Residue replacements in a minibinder against a phosphotyrosine protein phosphatase domain

The target was a phosphotyrosine protein phosphatase I domain-containing protein from Pucciniomycotina.

Target sequence: MAKLNVMIVCLGNICRSPLGGAVLAHLIKTRGLSADFDRIESCGTAGYHIGEEPDERSVAVCRKHGVPINSLAQQINPQHFHDFDWILASDKNNLKNLQRIQPPGSRAQVVLFGSFDDQQPIADPYYQRDGFEATYDQILRYCNAFLAHLGYGDAQANL

Starting binder: QKLRKVDFEGMIPDEVAAALDEQFHAYKRIVAAAGYSPAQKEEMIDEMMAAIGEVQEALENDDPAYDEKLQALKRIQEKVNP

The two are predicted to dock like this:
Amino acid sequence: MAKLNVMIVCLGNICRSPLGGAVLAHLIKTRGLSADFDRIESCGTAGYHIGEEPDERSVAVCRKHGVPINSLAQQINPQHFHDFDWILASDKNNLKNLQRIQPPGSRAQVVLFGSFDDQQPIADPYYQRDGFEATYDQILRYCNAFLAHLGYGDAQANL
Amino acid sequence: QKLRKVDFEGMIPDEVAAALDEQFHAYKRIVAAAGYSPAQKEEMIDEMMAAIGEVQEALENDDPAYDEKLQALKRIQEKVNP
């Protein structure tokens, strides 16, 4: 069976997309779905954080919910569109950027992460005083909706 | 040390957002190296964060107030580039 590769994308790959990658990987593991997935990664459309750990606020919210988070920032590149089945954009500007650079003939389905649920963007919490818990809750909801879209139960399977 | 001015002409919204993020990190380094009190540094960083957040939100939403928010941001930047 072919395993699925999923990439979650935001601007800088330190706040939203590392959170998304960590939550999705955790759900896959805890639901016993690891046989169907290979690479669960995150990246940024911009490269100025490459090699950095996630924002301490993303780490803190993951730790509060018992979700491991260990990624280092990377930037989207053309090979990712060939290697990944799903590329999930955090907001509309990320989506437009990804669509602009996607190589012809590449296999990735590039969509808004929120398209599986409420069709809303995930706002960048970096410049908000508070917002990482709300961002976590939104990402969890989107991860559940994404897995349900793929046929892995309903959005509430992790009750 | 002075904050580098950036021309946004020809940039798509995501590129503008990235440039603003880069300017914020440069701003933090300039403020950290300056002789401001700890309370002043915190206020300056908070002010810049809020201003960038307003501009980036306007970019995401195609807000017609984008130019006004960008001008407010530029006024804050002038505090370290007299």

All structures, and the effect of every replacement on binding, were computed predictions rather than measurements.

Step 1 made E15->V + A17->L + D21->I + Q56->P in the starting binder, the first parent. Binder D21 lay against target L11 and hydrogen-bonded to target Y127, which binder Q56 also touched; E15 and A17 had no steady contacts. Predicted binding worsened sharply, and the variant could not be placed confidently on the target. Proline inside helix 2 may have disrupted the backbone, though no replacement was isolated.

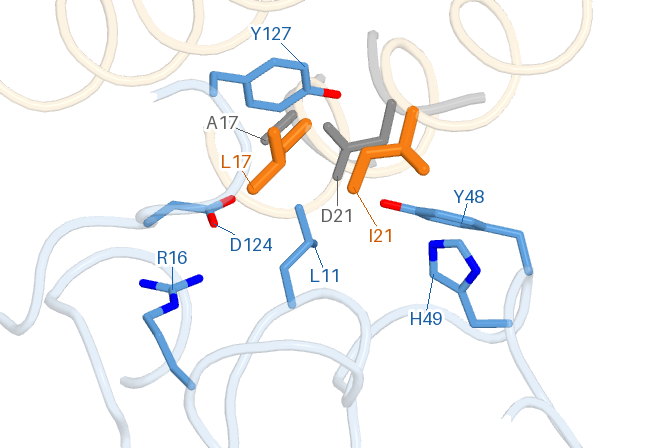
D21->I and A17->L laid onto the parent's pose near target L11, D124 and Y127, with old side chains gray, new ones orange and target residues blue. Dashes in these pictures mark polar contacts in a single prediction; the text goes by what most predictions agree on, which may be fewer bonds.

Step 2 tried P13->L + E15->P in helix 1, where neither old residue held a steady target contact. Relative to the parent, computed binding deteriorated. No reliable pose emerged, so contacts could not explain the loss; moving proline further into the helix may have strained it.

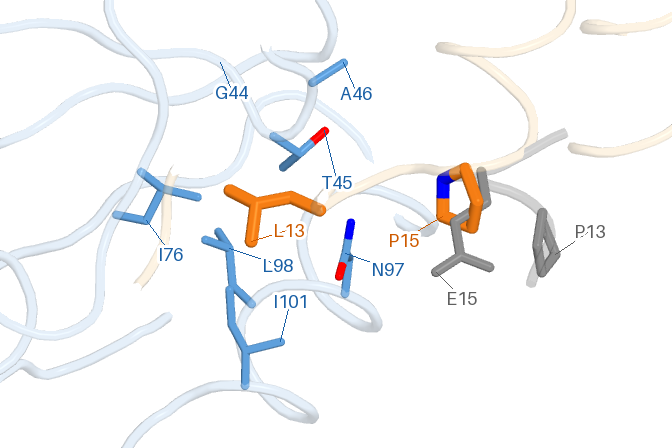
P13->L and E15->P laid onto the parent's pose near target T45, N97 and I101.

Step 3 combined E15->F + E22->Q + F24->R + E60->Q. Binder E22 rested on target Y48, and F24 on target Y126 and Y127, while E15 and E60 had no regular partners. The short version: much worse predicted binding. The binder's placement was uncertain, but trading an aromatic ring for a charged group beside two tyrosines was a plausible cost.

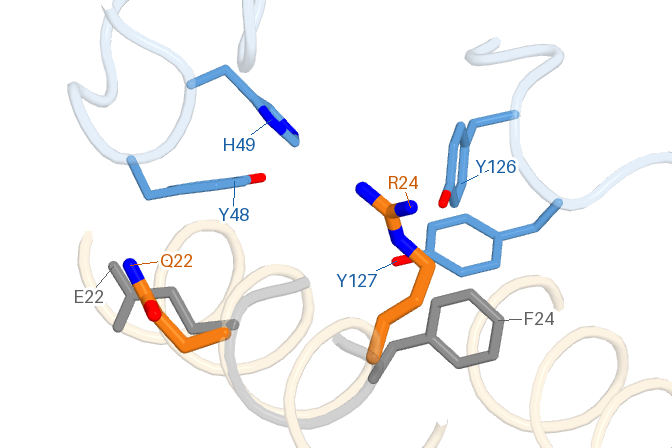
F24->R and E22->Q laid onto the parent's pose beside target Y48, H49, Y126 and Y127.

Step 4 made D14->F + A18->L. Binder D14 touched target N93, close to the like charge of target D91, and A18 grazed target L11. For this variant, binding was expected to be far weaker than the parent's. It had no dependable pose. A bulky ring may have suited the polar surface around position 14 poorly.

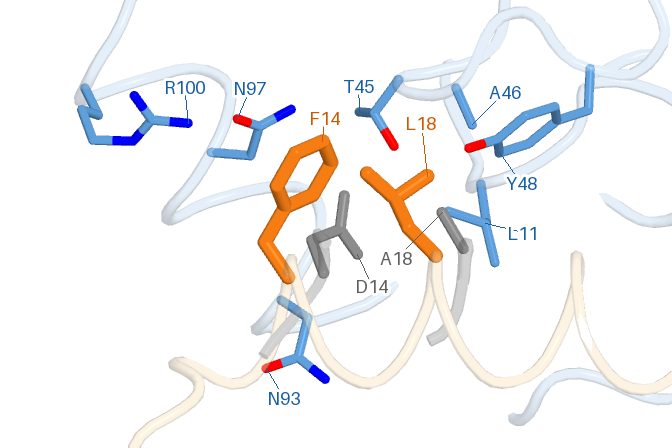
D14->F and A18->L with target L11, T45, Y48, N93 and N97.

Step 5 introduced D21->H + G53->R, still on the starting design. Binder D21 contacted target L11 and Y127 near the acidic target D124, while G53 only brushed Y127. Predicted binding improved greatly, and the variant became the parent. H21 lay against target Y48 and Y126, hydrogen-bonded to target H49 and Y126, and bonded through its backbone to Y127. R53 rested on target Y127 and hydrogen-bonded to that residue's backbone. Binder H25 also moved its hydrogen bond from target H49 to Y126. Relief of charge repulsion, a ring among the tyrosines and arginine's long reach could all have contributed.

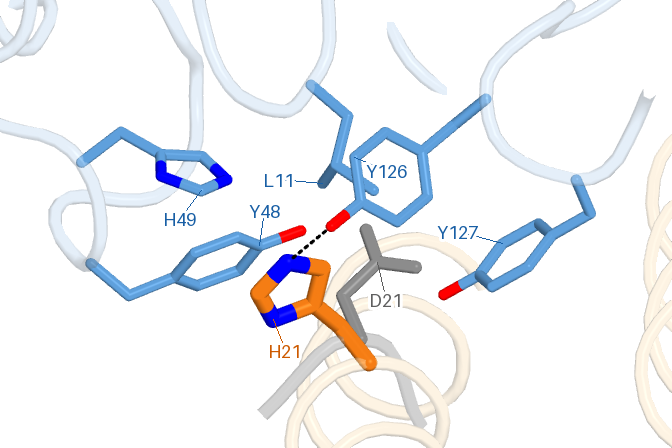
D21->H among target L11, Y48, H49, Y126 and Y127.

Step 6 tested I52->L + D62->L. Binder I52 in helix 2 leaned on target Y127, and the loop residue D62 formed a salt bridge with target K96. Against the new parent, computed binding deteriorated badly. No trustworthy pose remained. Leucine could not supply the salt bridge, and the altered branching at 52 may also have fitted the tyrosine less well.

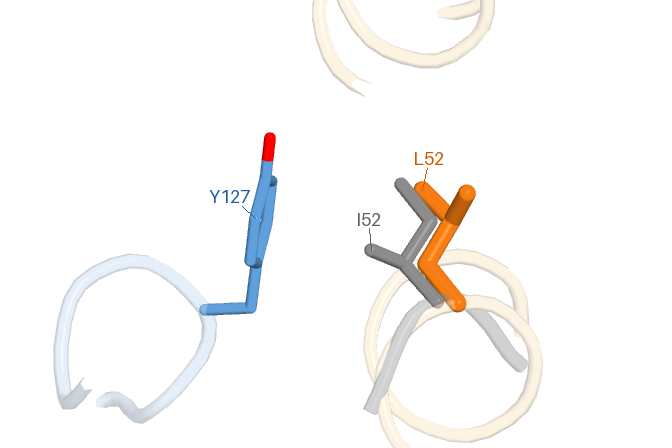
I52->L laid onto the parent's pose beside target Y127.

Step 7 paired P13->L + L20->E. In this parent, binder P13 sat against target N93, and L20 lightly touched target Y127. In brief, the prediction was much poorer binding. The pose shifted: L13 met target T45 and I101, binder D46 reached target R129, and binder Q56 lost a hydrogen bond to target D124. E20 still only grazed Y127. The larger leucine may have displaced the binder, or the new charge may have unsettled its helices.

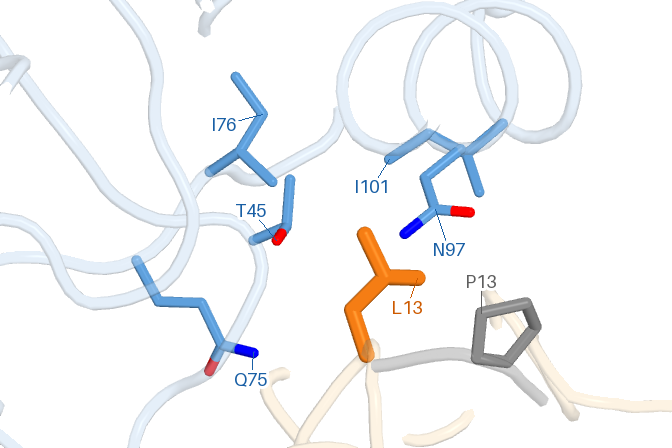
P13->L near target T45, N97 and I101, with the old binder laid onto the new pose.

Step 8 made P13->G + H25->E. Binder P13 contacted target N93, and H25 hydrogen-bonded to target Y126. This variant was expected to bind more strongly than the parent, and both replacements were carried forward. G13 scarcely reached N93, E25 kept the bond to Y126, and binder D14 gained a hydrogen bond to the backbone of target N94. Less bulk at 13 may have let D14 settle, consistent with the losses in both leucine variants. The bond from binder Q56 to target D124 disappeared here too, so it seemed dispensable.

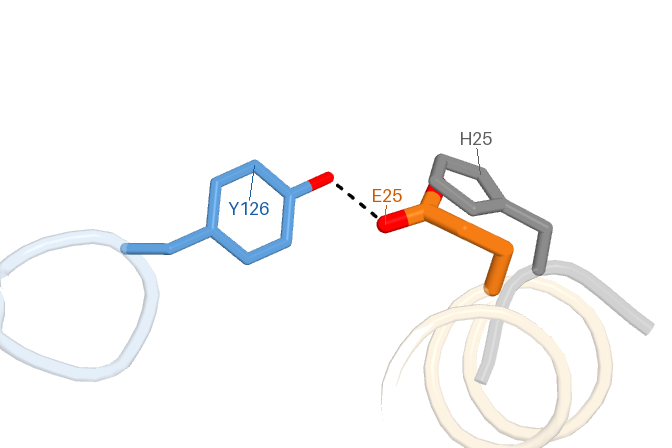
H25->E beside target Y126.

Step 9 tried M49->L + E60->S in helix 2. Binder M49 touched target Y127 and Q128. E60 lay against target K92 and P121 and hydrogen-bonded to the K92 backbone, close to target D91. Modelled binding worsened markedly. L49 kept only Y127, and S60 made just glancing contact with target K92 and N93. Both side chains were probably too short, a cost that removing the charge near D91 did not offset.

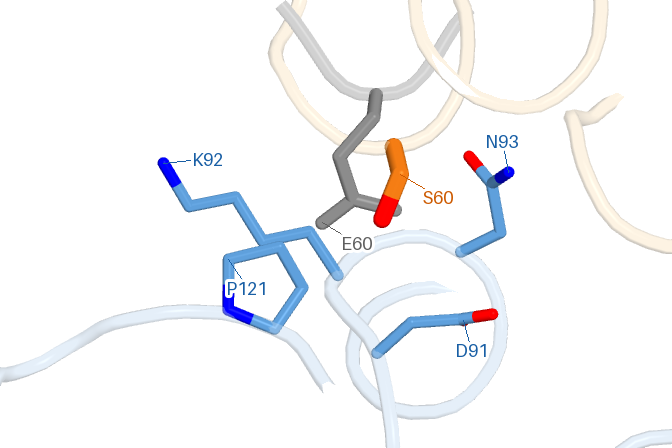
E60->S with target D91, K92, N93 and P121.

Step 10 combined I12->V + E42->K + I52->Q + E60->I. Binder I12 touched target N97, E42 formed a salt bridge with target R129, I52 rested on target Y127, and E60 engaged target K92 and P121. Compared with the parent, predicted binding fell steeply, with no confident placement. Lysine facing arginine, a polar group at 52 and lost reach at 60 were all possible causes.

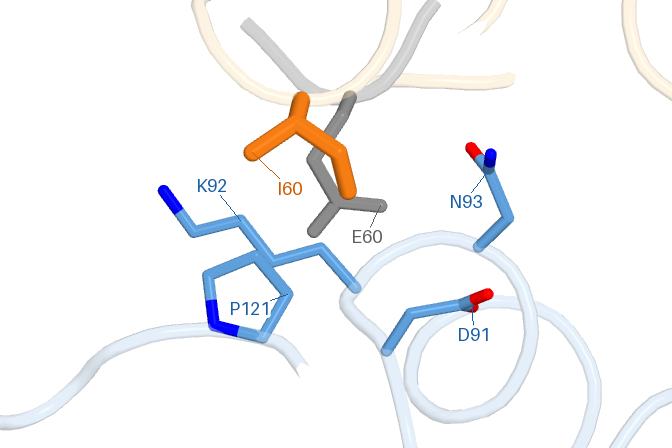
E60->I laid onto the parent's pose near target D91, K92, N93 and P121.

Step 11 made H21->N + K28->E. Binder H21 sat against target Y48 and Y126, and K28 skimmed Y126. The short version: binding was predicted to be far worse. The pose was unresolved. Asparagine offers hydrogen bonds but no ring, which suggested that the ring mattered at 21, although a new acid one turn from binder E25 could also have hurt.

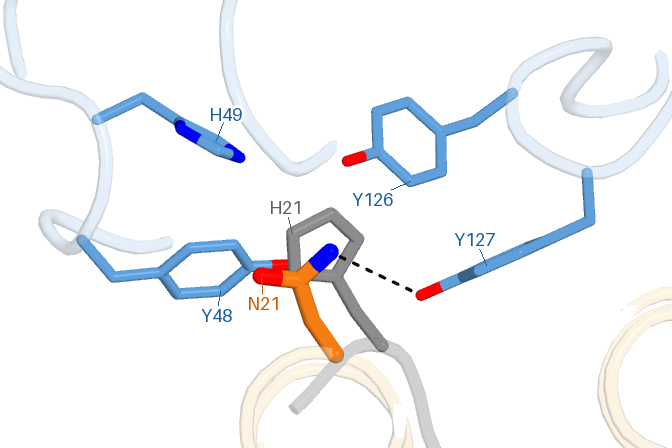
H21->N among target Y48, H49, Y126 and Y127.

Step 12 introduced A17->M + A18->L + E42->F + Q56->N. Binder A17 touched target L11, A18 grazed target L11 and Y48, E42 paired with target R129, and Q56 lay on target Y127. Expected binding was stronger than the parent's, and this variant took its place. L18 packed against target A46 and Y48, F42 lay along R129 and hydrogen-bonded to it through the binder backbone, and N56 bonded to target N93. M17 made only light contacts, while binder K28 gained a hydrogen bond to target Y126. Added nonpolar contact probably helped, though no single replacement could be credited. The presence of L18 here pointed to D14->F as the likelier problem in step 4.

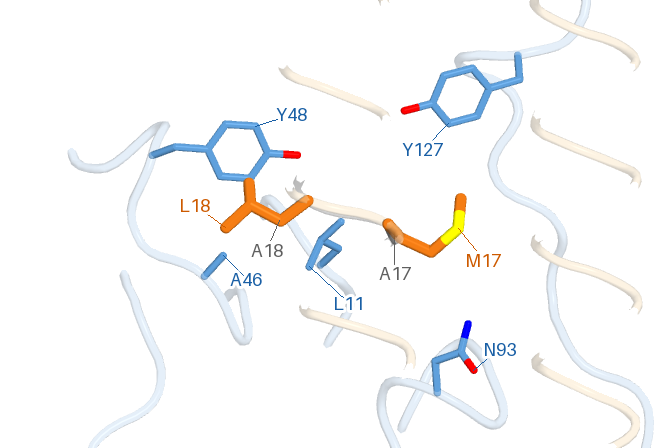
A18->L and A17->M with target L11, A46, Y48, N93 and Y127.

Step 13 tested I12->A + F24->N + E25->D + K28->M. Binder I12 touched target N97, F24 spanned target Y126 and Y127, and both E25 and K28 hydrogen-bonded to Y126. Predicted binding worsened greatly. A12 only brushed target R100, N24 kept Y127 alone, D25 turned to bond with target Y48, and M28 had no steady partner. Three positions had let go of Y126, which probably accounted for much of the loss.

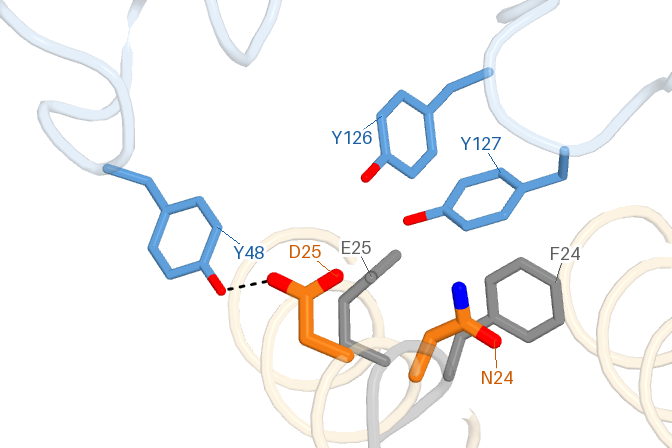
F24->N and E25->D beside target Y48, Y126 and Y127.

Step 14 paired I12->D + R53->S. Binder I12 contacted target N97, while R53 lay on target Y127 and bonded to its backbone. Relative to the parent, computed binding declined. D12 formed a salt bridge with target R100, but S53 hardly reached Y127, and binder D14 lost its bond to the backbone of target N94. The new ion pair apparently did not repay those losses.

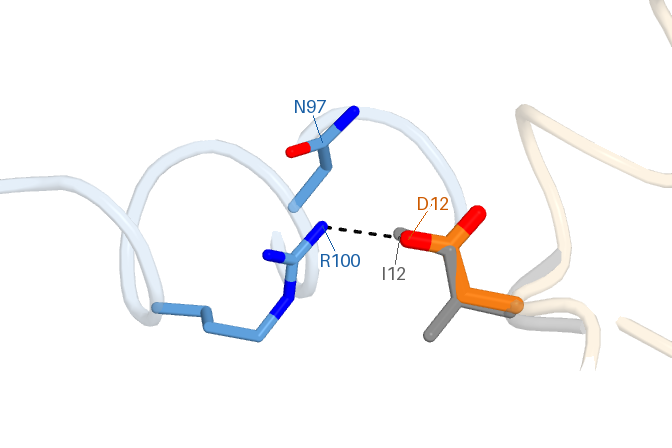
I12->D with target N97 and R100.

Step 15 combined D14->E + L18->R + M49->Y + E60->Q. Binder D14 hydrogen-bonded to target T45, N94 and N97, and L18 touched target A46 and Y48. M49 met target Y127 and R129, and E60 met target D91, K92 and P121. In short, much weaker binding was predicted. All four new residues kept most of the old contacts, and R18 added a bond to the backbone of target T45, so the contacts explained the size of the drop poorly. Position 14 did lose its bond to the N94 backbone, and binder I12 and R53 no longer packed against target N97 and Y127, respectively.

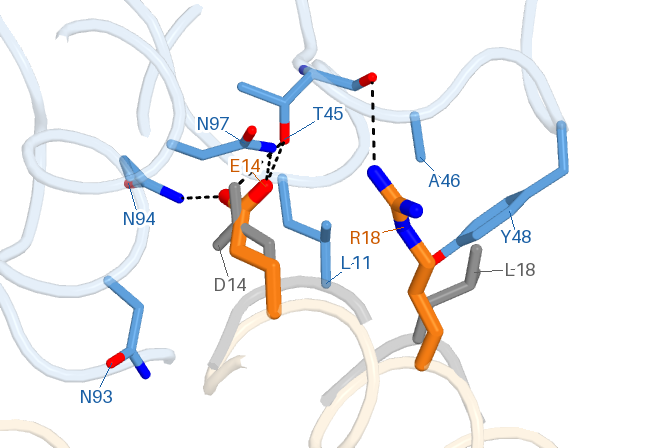
D14->E and L18->R near target T45, A46, Y48, N94 and N97.

Step 16 made H21->D + R53->G, restoring two starting residues. Binder H21 contacted target Y48 and Y126, and R53 held target Y127. For this variant, expected binding was far weaker than the parent's, and no reliable pose was found. This mirrored step 5 and suggested that the pair still mattered, without separating their contributions.

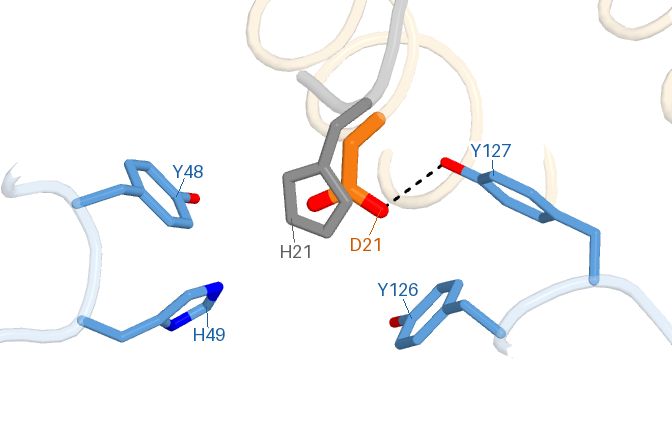
H21->D among target Y48, H49, Y126 and Y127.

Step 17 tried L18->M + F24->I. Binder L18 lay against target A46 and Y48, and F24 against target Y126 and Y127. Modelled binding worsened. M18 kept only Y48, I24 barely reached its two tyrosines, and binder F42, D46 and M49 each lost an interaction with target R129. Isoleucine probably lacked the breadth of the phenyl ring, though methionine may have shared the cost.

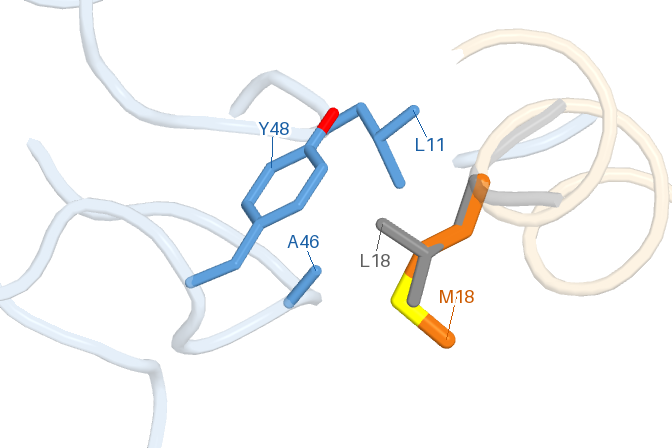
L18->M with target L11, A46 and Y48.

The best design was the one from step 12, which carried the replacements of steps 5, 8 and 12. It had a confidently modelled interface and was predicted to bind far better than the start.

Final binder: QKLRKVDFEGMIGDEVMLALHEQFEAYKRIVAAAGYSPAQKFEMIDEMMAAIREVNEALENDDPAYDEKLQALKRIQEKVNP

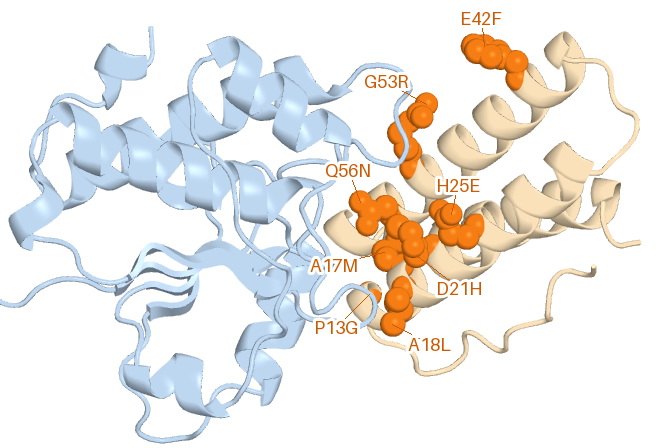
The whole final complex, with the target pale blue, the binder pale orange and side chains that differ from the start as orange spheres.

The predictions favored a binder that surrounded the target's loop tyrosines Y48, Y126 and Y127. On binder helix 1, this meant leucine at 18, rings at 21 and 24, and long hydrogen-bonding side chains at 25 and 28. On helix 2, it meant nonpolar M49 and I52 against target Y127, with R53 reaching its backbone.

Around that core, the favored design was largely polar. Binder D14, next to a small G13, bonded to target T45, N94 and N97, with I12 also resting on N97. Binder N56 bonded to target N93, and E60 reached the backbone of target K92. Binder D46 and D62 paired with target R129 and K96, while position 42 could meet R129 with a ring instead of a charge.

Since replacements always came in groups, the cautions remained inferences. The predictions argued against new prolines within the binder's helices, larger residues at 13 and 14, an acid at 21 near target D124, loss of the rings at 21 or 24, shorter side chains at 53 or 60, and removal of the charge at 62.